# Designing a minibinder for a rust fungus RNase H-like domain

The target is a reverse transcriptase RNase H-like domain-containing protein from Austropuccinia psidii MF-1, possibly just one domain of it.

Target sequence: MPDFKLPFKLYIDSTGDGVGAALHQVQIINDKPVEGPICFISRQIKPTEARYGASQMECLCLVWDLEELNYLLEGCAFEVITDCTTVESLLNMKTPNRHILRWQIAIQEYRGNMSIVHKNGNIHKKCRWNEHIDITK

The starting design, a 79-residue minibinder: MSRFLIIVAIPTGAFSPDEPGVIPRRARLADGTPVELVIVVEDEEDFDAIRAELSALPDDASIREVIRRIARLLRRLQQ

Backbone model:
Amino acid sequence: MPDFKLPFKLYIDSTGDGVGAALHQVQIINDKPVEGPICFISRQIKPTEARYGASQMECLCLVWDLEELNYLLEGCAFEVITDCTTVESLLNMKTPNRHILRWQIAIQEYRGNMSIVHKNGNIHKKCRWNEHIDITK
Amino acid sequence: MSRFLIIVAIPTGAFSPDEPGVIPRRARLADGTPVELVIVVEDEEDFDAIRAELSALPDDASIREVIRRIARLLRRLQQ
Repeated sequence: MPDFKLPFKLYIDSTGDGVGAALHQVQIINDKPVEGPICFISRQIKPTEARYGASQMECLCLVWDLEELNYLLEGCAFEVITDCTTVESLLNMKTPNRHILRWQIAIQEYRGNMSIVHKNGNIHKKCRWNEHIDITK
Repeated sequence: MSRFLIIVAIPTGAFSPDEPGVIPRRARLADGTPVELVIVVEDEEDFDAIRAELSALPDDASIREVIRRIARLLRRLQQ
């Protein structure tokens, strides 16, 4: 169960098929820090979204994840963990186009509590429920 | 052992597990697209409380509204 006094870790990932997140938290269990999952969300992308490049898709992913998870994250500090090196640059761009501007505005309420951390690696599996329950076997 | 809450939104009709501690329910994305939520709760008392809290929501509730109800309940229980 989440401890709302402790910070969260939000792993985000996007693919050509969908966007999603895994919400985790590090808690002290038996006097040791233990990272565990709290929540997973994902959705299939819309046809109109298929035209985005990888960096834009990751921005879309972050915005969607924050909007859906707002009530778990509000008032809490959290790290966003992504394998996309350019997402922070797009969200801080000084001359954004209309799409990027909307994303920048959408994340404004979180900037005081959110940090973005780049990590190399395969984080897709943490963000997809069906990787754990593989119904295509 | 960690206790965790798992919430997964999947396309309607894609998967509906029938396991102890699992609450399936219908919901919608912000644009009205129907999805199925799968809510997994390991603790029996938390399961009953979450199930009761969500029973008042209509089938067309948004994911955000479902999460809002769960988050408010959990914050009260952990006061």

The site includes the target's N-terminal loop (M1 to F4), an exposed strand (P37 to Q44) and a helical face around E68, Y71 and L72. The binder meets it mainly with its first strand and second helix.

Every structure here is computed, and every binding outcome is inferred from those structures rather than measured. Each step mutates the incumbent, the best design so far, and is compared with it.

## The N-terminal loop and exposed strand

Q: Step 1 makes R3->K and L74->M. Binder R3 lies against target M1 and forms a backbone hydrogen bond with it, while binder L74 touches target M1, P2 and F4. Is the pair likely to harm predicted binding?

A: No, it is likely neutral, and the incumbent stays. K3 keeps the backbone bond and M74 meets the same residues, so methionine seems an adequate hydrophobic substitute.

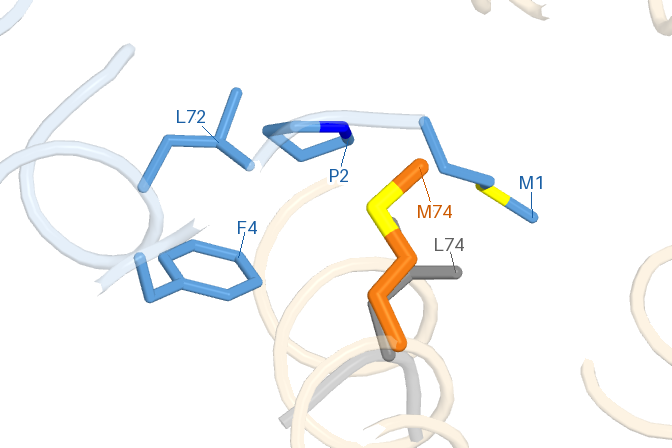
L74->M beside target M1, P2 and F4, with the old side chain gray, the new one orange and target residues blue. These views use one predicted model apiece and draw its polar contacts as dashes; only those that persist from model to model count as bonds in the text.

Q: Step 2 makes F4->T and I7->Q. Binder F4 rests on target P37; binder I7 touches target C39 and pairs its backbone with F40. Does the target get a stronger predicted partner?

A: No, an equivalent one, which is not kept. The pose shifts: T4 grazes target M1, Q7 lies against F40, and binder V8 reaches I41. Binder R3 and I6 lose contacts, so gains and losses may cancel.

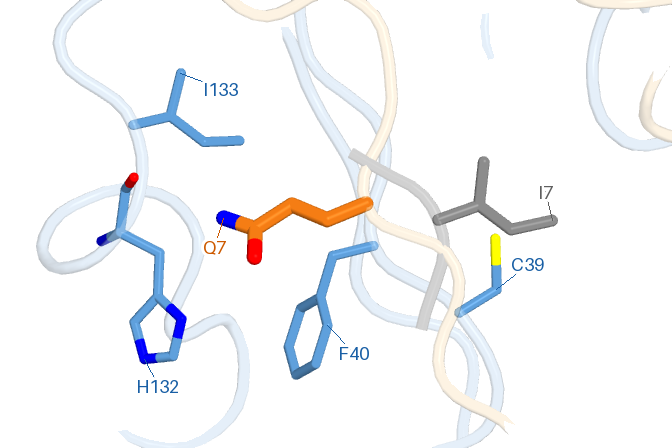
I7->Q near target C39, F40, H132 and I133.

## The helical face and its neighboring strand

Q: Step 3 makes L29->M and R64->Y. Binder L29 leans on target R43. Binder R64 hydrogen-bonds to target E68 and N70 and touches Y71. Is this variant predicted to bind more tightly, and so worth synthesizing?

A: No, it is predicted to bind worse, and it finds no reliable placement. Tyrosine would remove a positive charge beside acidic E68, though either mutation could be responsible.

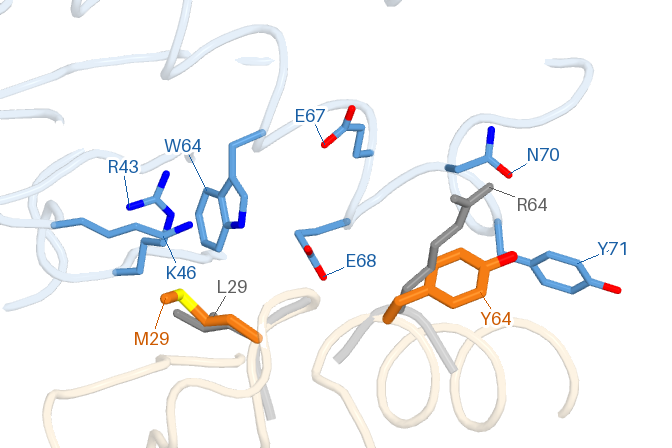
R64->Y and L29->M with target R43, E68, N70 and Y71.

Q: Step 4 makes L5->P and R68->S. Binder L5 shares a backbone hydrogen bond with target C39, and binder R68 lies against target Y71. Is this positive, negative or null for predicted affinity?

A: Strongly negative, most likely, with no dependable pose. Proline lacks the backbone NH used in strand pairing, and serine is probably too short to cover Y71. Both may contribute.

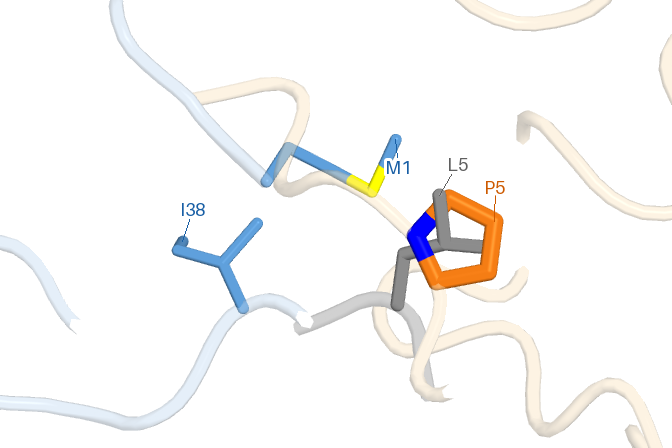
L5->P, laid onto the earlier design's pose, near target M1 and I38.

Q: Step 5 makes L29->D and I67->W. Binder L29 touches target R43, and binder I67 touches target L72. Does the variant retain less predicted affinity than the incumbent?

A: Yes, it retains less, and its docking is uncertain. Aspartate might seem suited to R43, but it gives up a hydrophobic contact, while tryptophan may crowd the helical face. Their effects cannot be separated.

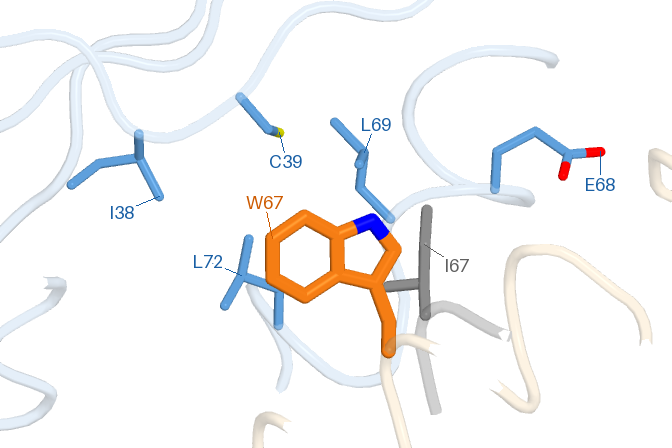
I67->W among target I38, C39, E68, L69 and L72.

Q: Step 6 makes L5->R and R68->W, replacing the binder residues that meet target C39 and Y71, respectively. How does this compare with the incumbent?

A: It is predicted to underperform by a wide margin, again without a trustworthy pose. Arginine brings charge to a largely nonpolar stretch, and tryptophan may fit poorly beside Y71. The same two positions change in step 4, so neither is singled out.

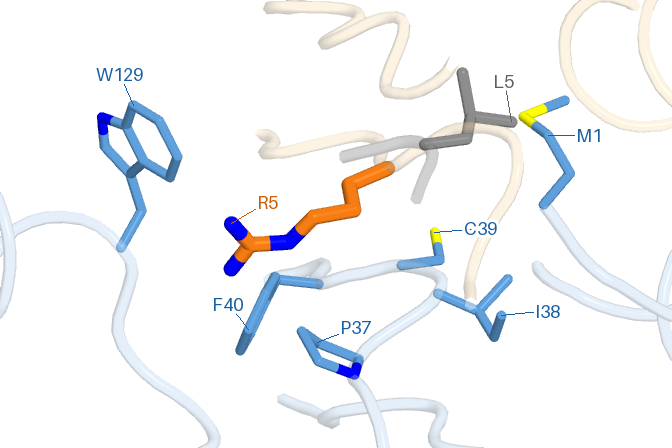
L5->R, laid onto the earlier design's pose, near target P37, I38, C39 and F40.

## The periphery

Q: Step 7 makes A56->S in the binder's first helix, where alanine has no consistent target contact. Is it expected to harm binding?

A: No, it is likely neutral and is not kept. Serine also stays clear of the target. Some contacts along the binder's first strand rearrange, with no evident link to this mutation.

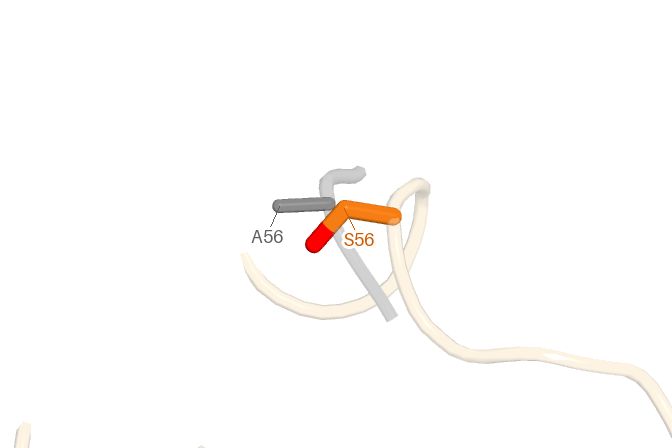
A56->S, with no target residue close enough to draw.

Q: Step 8 makes V38->L in the binder's third strand, where valine makes no lasting target contact. Is the result a stronger predicted partner?

A: No, an equivalent one, so the incumbent stays. The longer leucine just brushes target T136, apparently too lightly to matter.

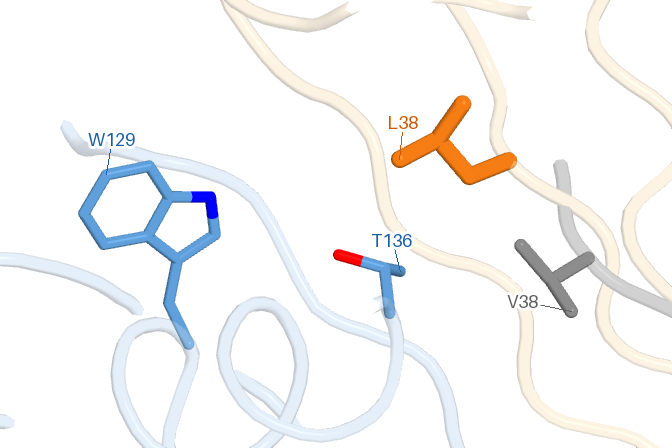
V38->L near target W129 and T136.

## Along the binder's second helix

Q: Step 9 makes A71->S and Q78->H. Binder A71 nestles against target Y71 and L72. Binder Q78 touches target F4 and hydrogen-bonds to the backbone of P2. Is this worth making if the goal is higher predicted affinity?

A: No, it is expected to bind worse. S71 keeps both neighbors, but H78 loses its hold on the target, even as binder I10 gains a contact with target W129. The lost hydrogen bond or a hydroxyl in a nonpolar spot could explain the decline.

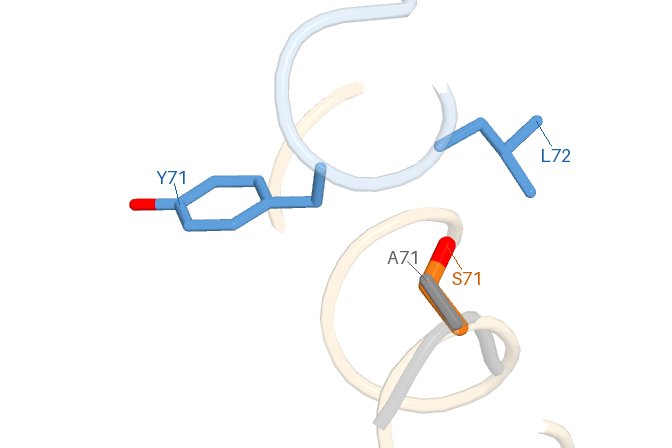
A71->S against target Y71 and L72.

Q: Step 10 makes I63->V, shortening a binder side chain that rests on target E68. Is this positive, negative or null for predicted affinity?

A: Null, most likely, and it is not kept. Valine still reaches E68, suggesting that isoleucine's extra carbon adds little.

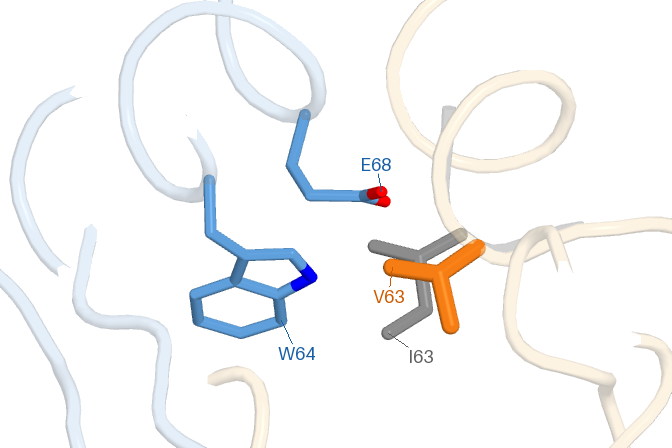
I63->V near target W64 and E68.

Q: Step 11 makes F4->L and I63->L, at the binder residues touching target P37 and E68, respectively. Does the variant retain less predicted affinity?

A: No, it holds more and becomes the incumbent. L4 only skims target M1 and I135, and L63 stays on E68. Binder R64 now touches target E67 and forms a salt bridge with E68. That charge pairing may help, but neither leucine can take sole credit.

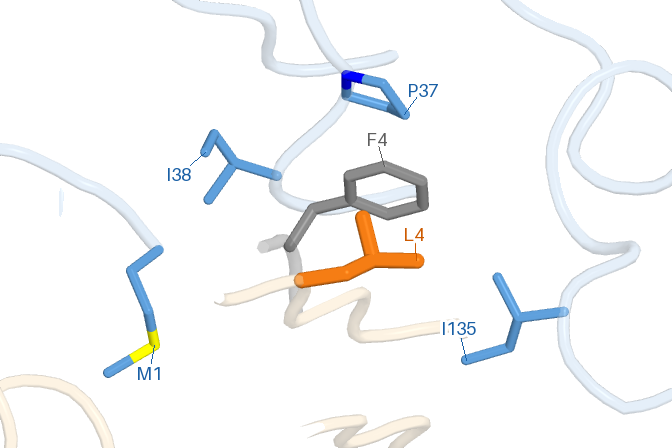
F4->L near target M1, P37, I38 and I135.

## The binder's first strand and following loop

Q: Step 12 makes I10->E and F15->Y. In the incumbent, both loop residues touch target W129, and binder F15 also meets I133. How does the pair affect the design?

A: It is predicted to outperform the incumbent, and both mutations carry forward. E10 lightly contacts target Q44, while Y15 keeps a ring against W129. More polar groups may suit a partly exposed loop, although these contacts do not clearly explain the gain.

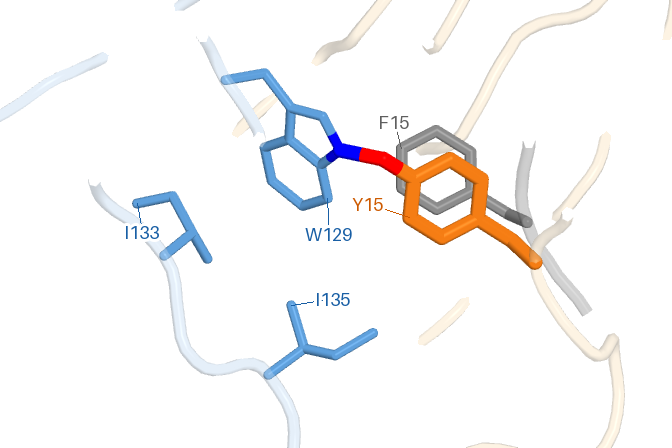
F15->Y beside target W129, I133 and I135.

Q: Step 13 makes L5->Y alone. Binder L5 now only grazes target P37 and I38. Is this likely to harm predicted binding?

A: Yes, it is likely harmful. Tyrosine makes fuller contact with target P37 and reaches I133, so added contact need not mean improvement. Its bulky, polar-tipped ring may suit this spot less well than leucine.

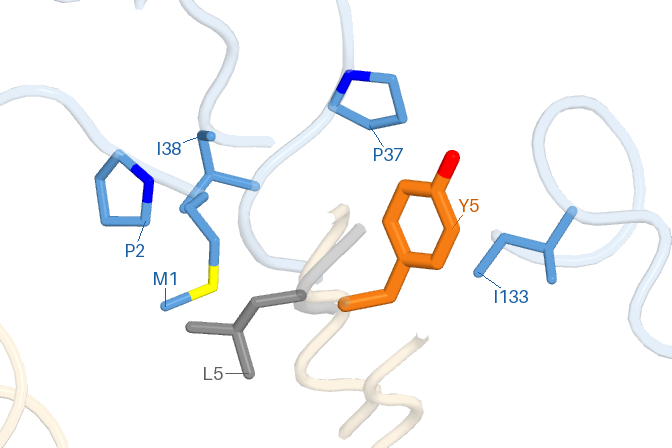
L5->Y near target P37, I38 and I133.

## Around target L72

Q: Step 14 makes I67->L, changing the branching of a binder side chain that rests on target L72. Does this give a stronger predicted partner?

A: Yes, a stronger one, and it becomes the incumbent. L67 itself only brushes target E68 and L69, but binder V8 gains a hydrogen bond to target S42. Binder Y15 leaves W129, and R64 loses its close contact with E68. Leucine's shape may let the helix and strand settle better, where step 5's tryptophan may be too large.

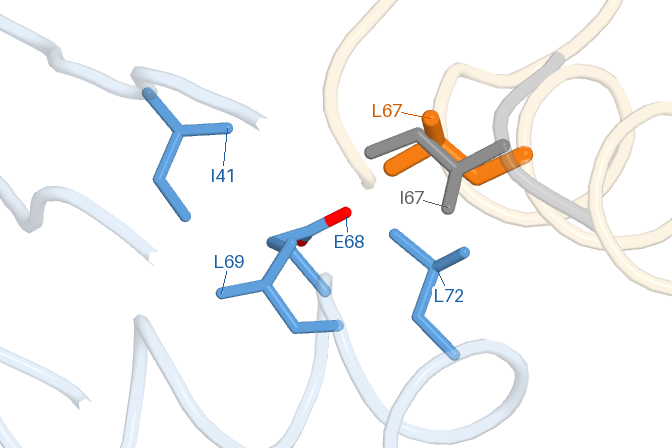
I67->L among target I41, E68, L69 and L72.

Q: Step 15 makes R75->F. Binder R75 lies against target F4 and hydrogen-bonds to the backbones of target Y71, L72 and E74. Is the variant expected to bind more tightly, making it worth synthesizing?

A: No, it is predicted to bind far worse. Phenylalanine keeps the contact with target F4 but cannot donate hydrogen bonds. Arginine appears to cap the end of the target's helix by engaging exposed carbonyls, and this single mutation suggests that role is central.

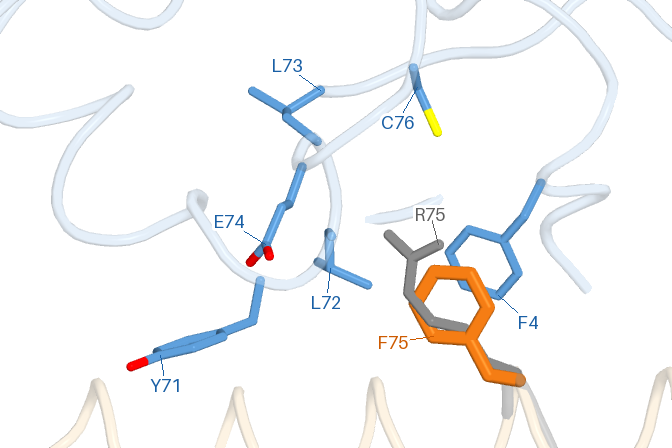
R75->F beside target F4, Y71, L72 and E74.

## Across the strand and helix contacts

Q: Step 16 makes L5->K. In this incumbent, binder L5 sits against target P37 and F40. Is the mutation positive, negative or null for predicted affinity?

A: Negative, most likely. Lysine keeps both contacts and adds a hydrogen bond to the backbone of target D134. That may not repay placing a charge beside nonpolar residues; like tyrosine, it seems a poorer match than leucine.

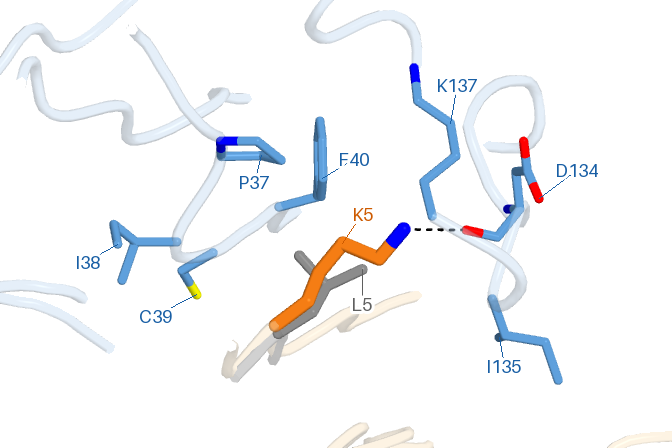
L5->K near target P37, F40 and D134.

Q: Step 17 makes L4->A and Y15->F. Binder L4 now touches target M1, and binder Y15 touches target I135. Does the variant retain less predicted affinity?

A: Yes, it retains less. A4 hardly reaches M1, while F15 meets both W129 and I135. The pose shifts, and binder L5 leaves target P37 and F40 for M1. A slipping strand may be the cost, though neither mutation is isolated.

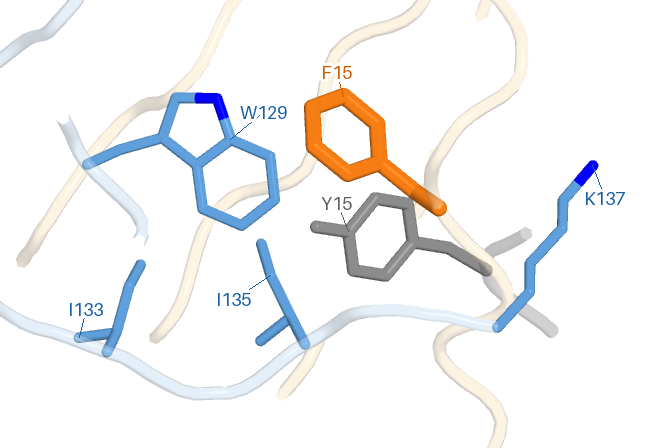
Y15->F near target W129, I133 and I135.

Q: Step 18 makes S2->Q and A71->V. Binder S2 has a backbone hydrogen bond with target M1, and binder A71 fits against target Y71 and L72. How does this compare with the incumbent?

A: It is expected to underperform badly. Q2 meets target I29, and V71 adds target F4 to its neighbors. The pose moves, costing the backbone bond at position 2 and binder L5's contacts with P37 and F40. Position 71 may need something both small and nonpolar, but valine, like serine earlier, comes with a second mutation.

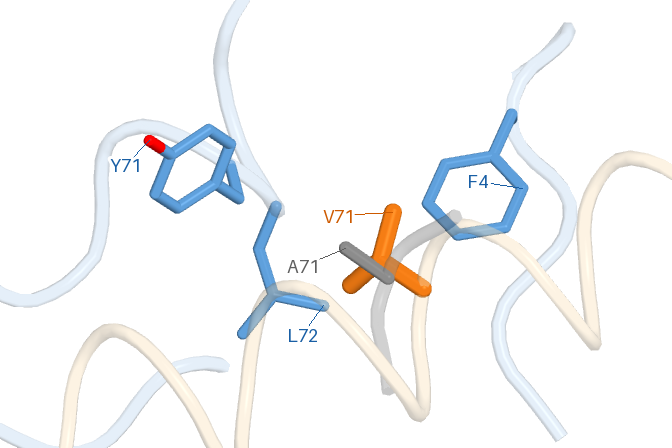
A71->V against target F4, Y71 and L72.

Q: Step 19 makes E10->W and L63->F. Binder E10 now hydrogen-bonds to target Q44, and binder L63 rests on target E68. Is this expected to harm binding?

A: Yes, it is likely very harmful. W10 loses the hydrogen bond and only skims target S42, while F63 touches I41 as well as E68. The pose shifts, pulling binder L4 off M1 and L5 off P37. Either ring may be too bulky.

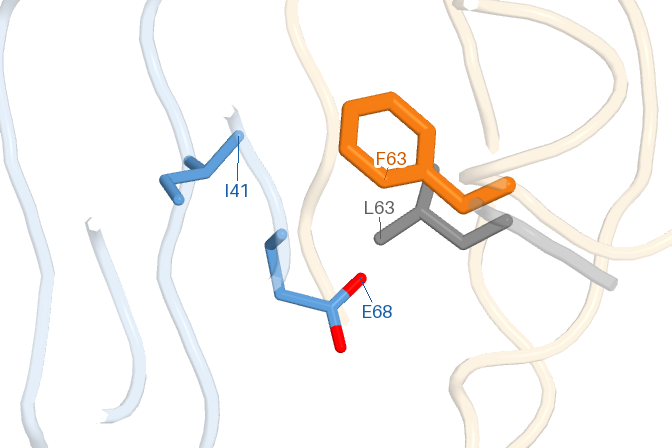
L63->F beside target I41 and E68.

## What this target wants

The best design comes from step 14. It carries F4->L, I10->E, F15->Y, I63->L and I67->L, has a confidently modelled interface, and is predicted to bind far better than the start.

Final sequence: MSRLLIIVAEPTGAYSPDEPGVIPRRARLADGTPVELVIVVEDEEDFDAIRAELSALPDDASLREVLRRIARLLRRLQQ

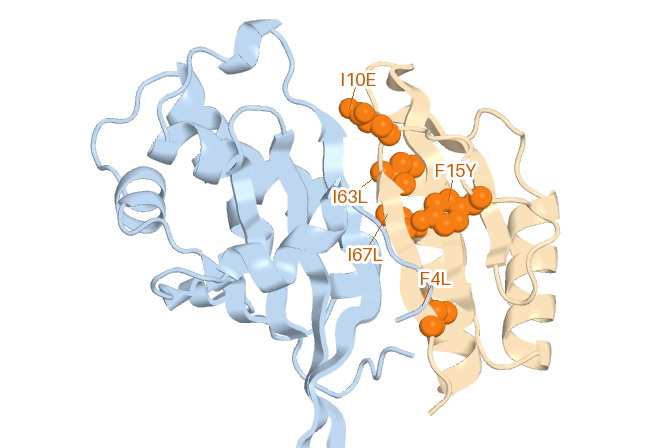
The final complex, with the target pale blue, the binder pale orange and side chains that differ from the start as orange spheres.

The predictions favor a binder strand paired with the target's exposed strand: binder I6 and V8 make backbone hydrogen bonds with target I38, F40 and S42. Leucine is preferred at binder position 5, against target P37 and F40. Around this strand, binder L4 meets target M1, E10 bonds to Q44 and Y15 touches I135, though these three arrive in paired mutations. Binder L29 and D31 extend the interface to target R43 and K46.

On the second helix, the clearest predicted preferences are arginine at 75, bonding to the target's backbone, and leucine at 67. With less direct evidence, the predictions favor a modest aliphatic residue at 63, arginine at 64 and 68, alanine at 71 and glutamine at 78. Leucine or methionine suits 74, against the target's N-terminal loop.

The predictions argue against trading the hydrogen bonds of binder R75 for hydrophobic contact, or putting tyrosine or lysine at 5. Proline or arginine at 5, large rings at 10, 63, 64, 67 or 68, and anything bigger than alanine at 71 are also suspect, although each appears only alongside another mutation.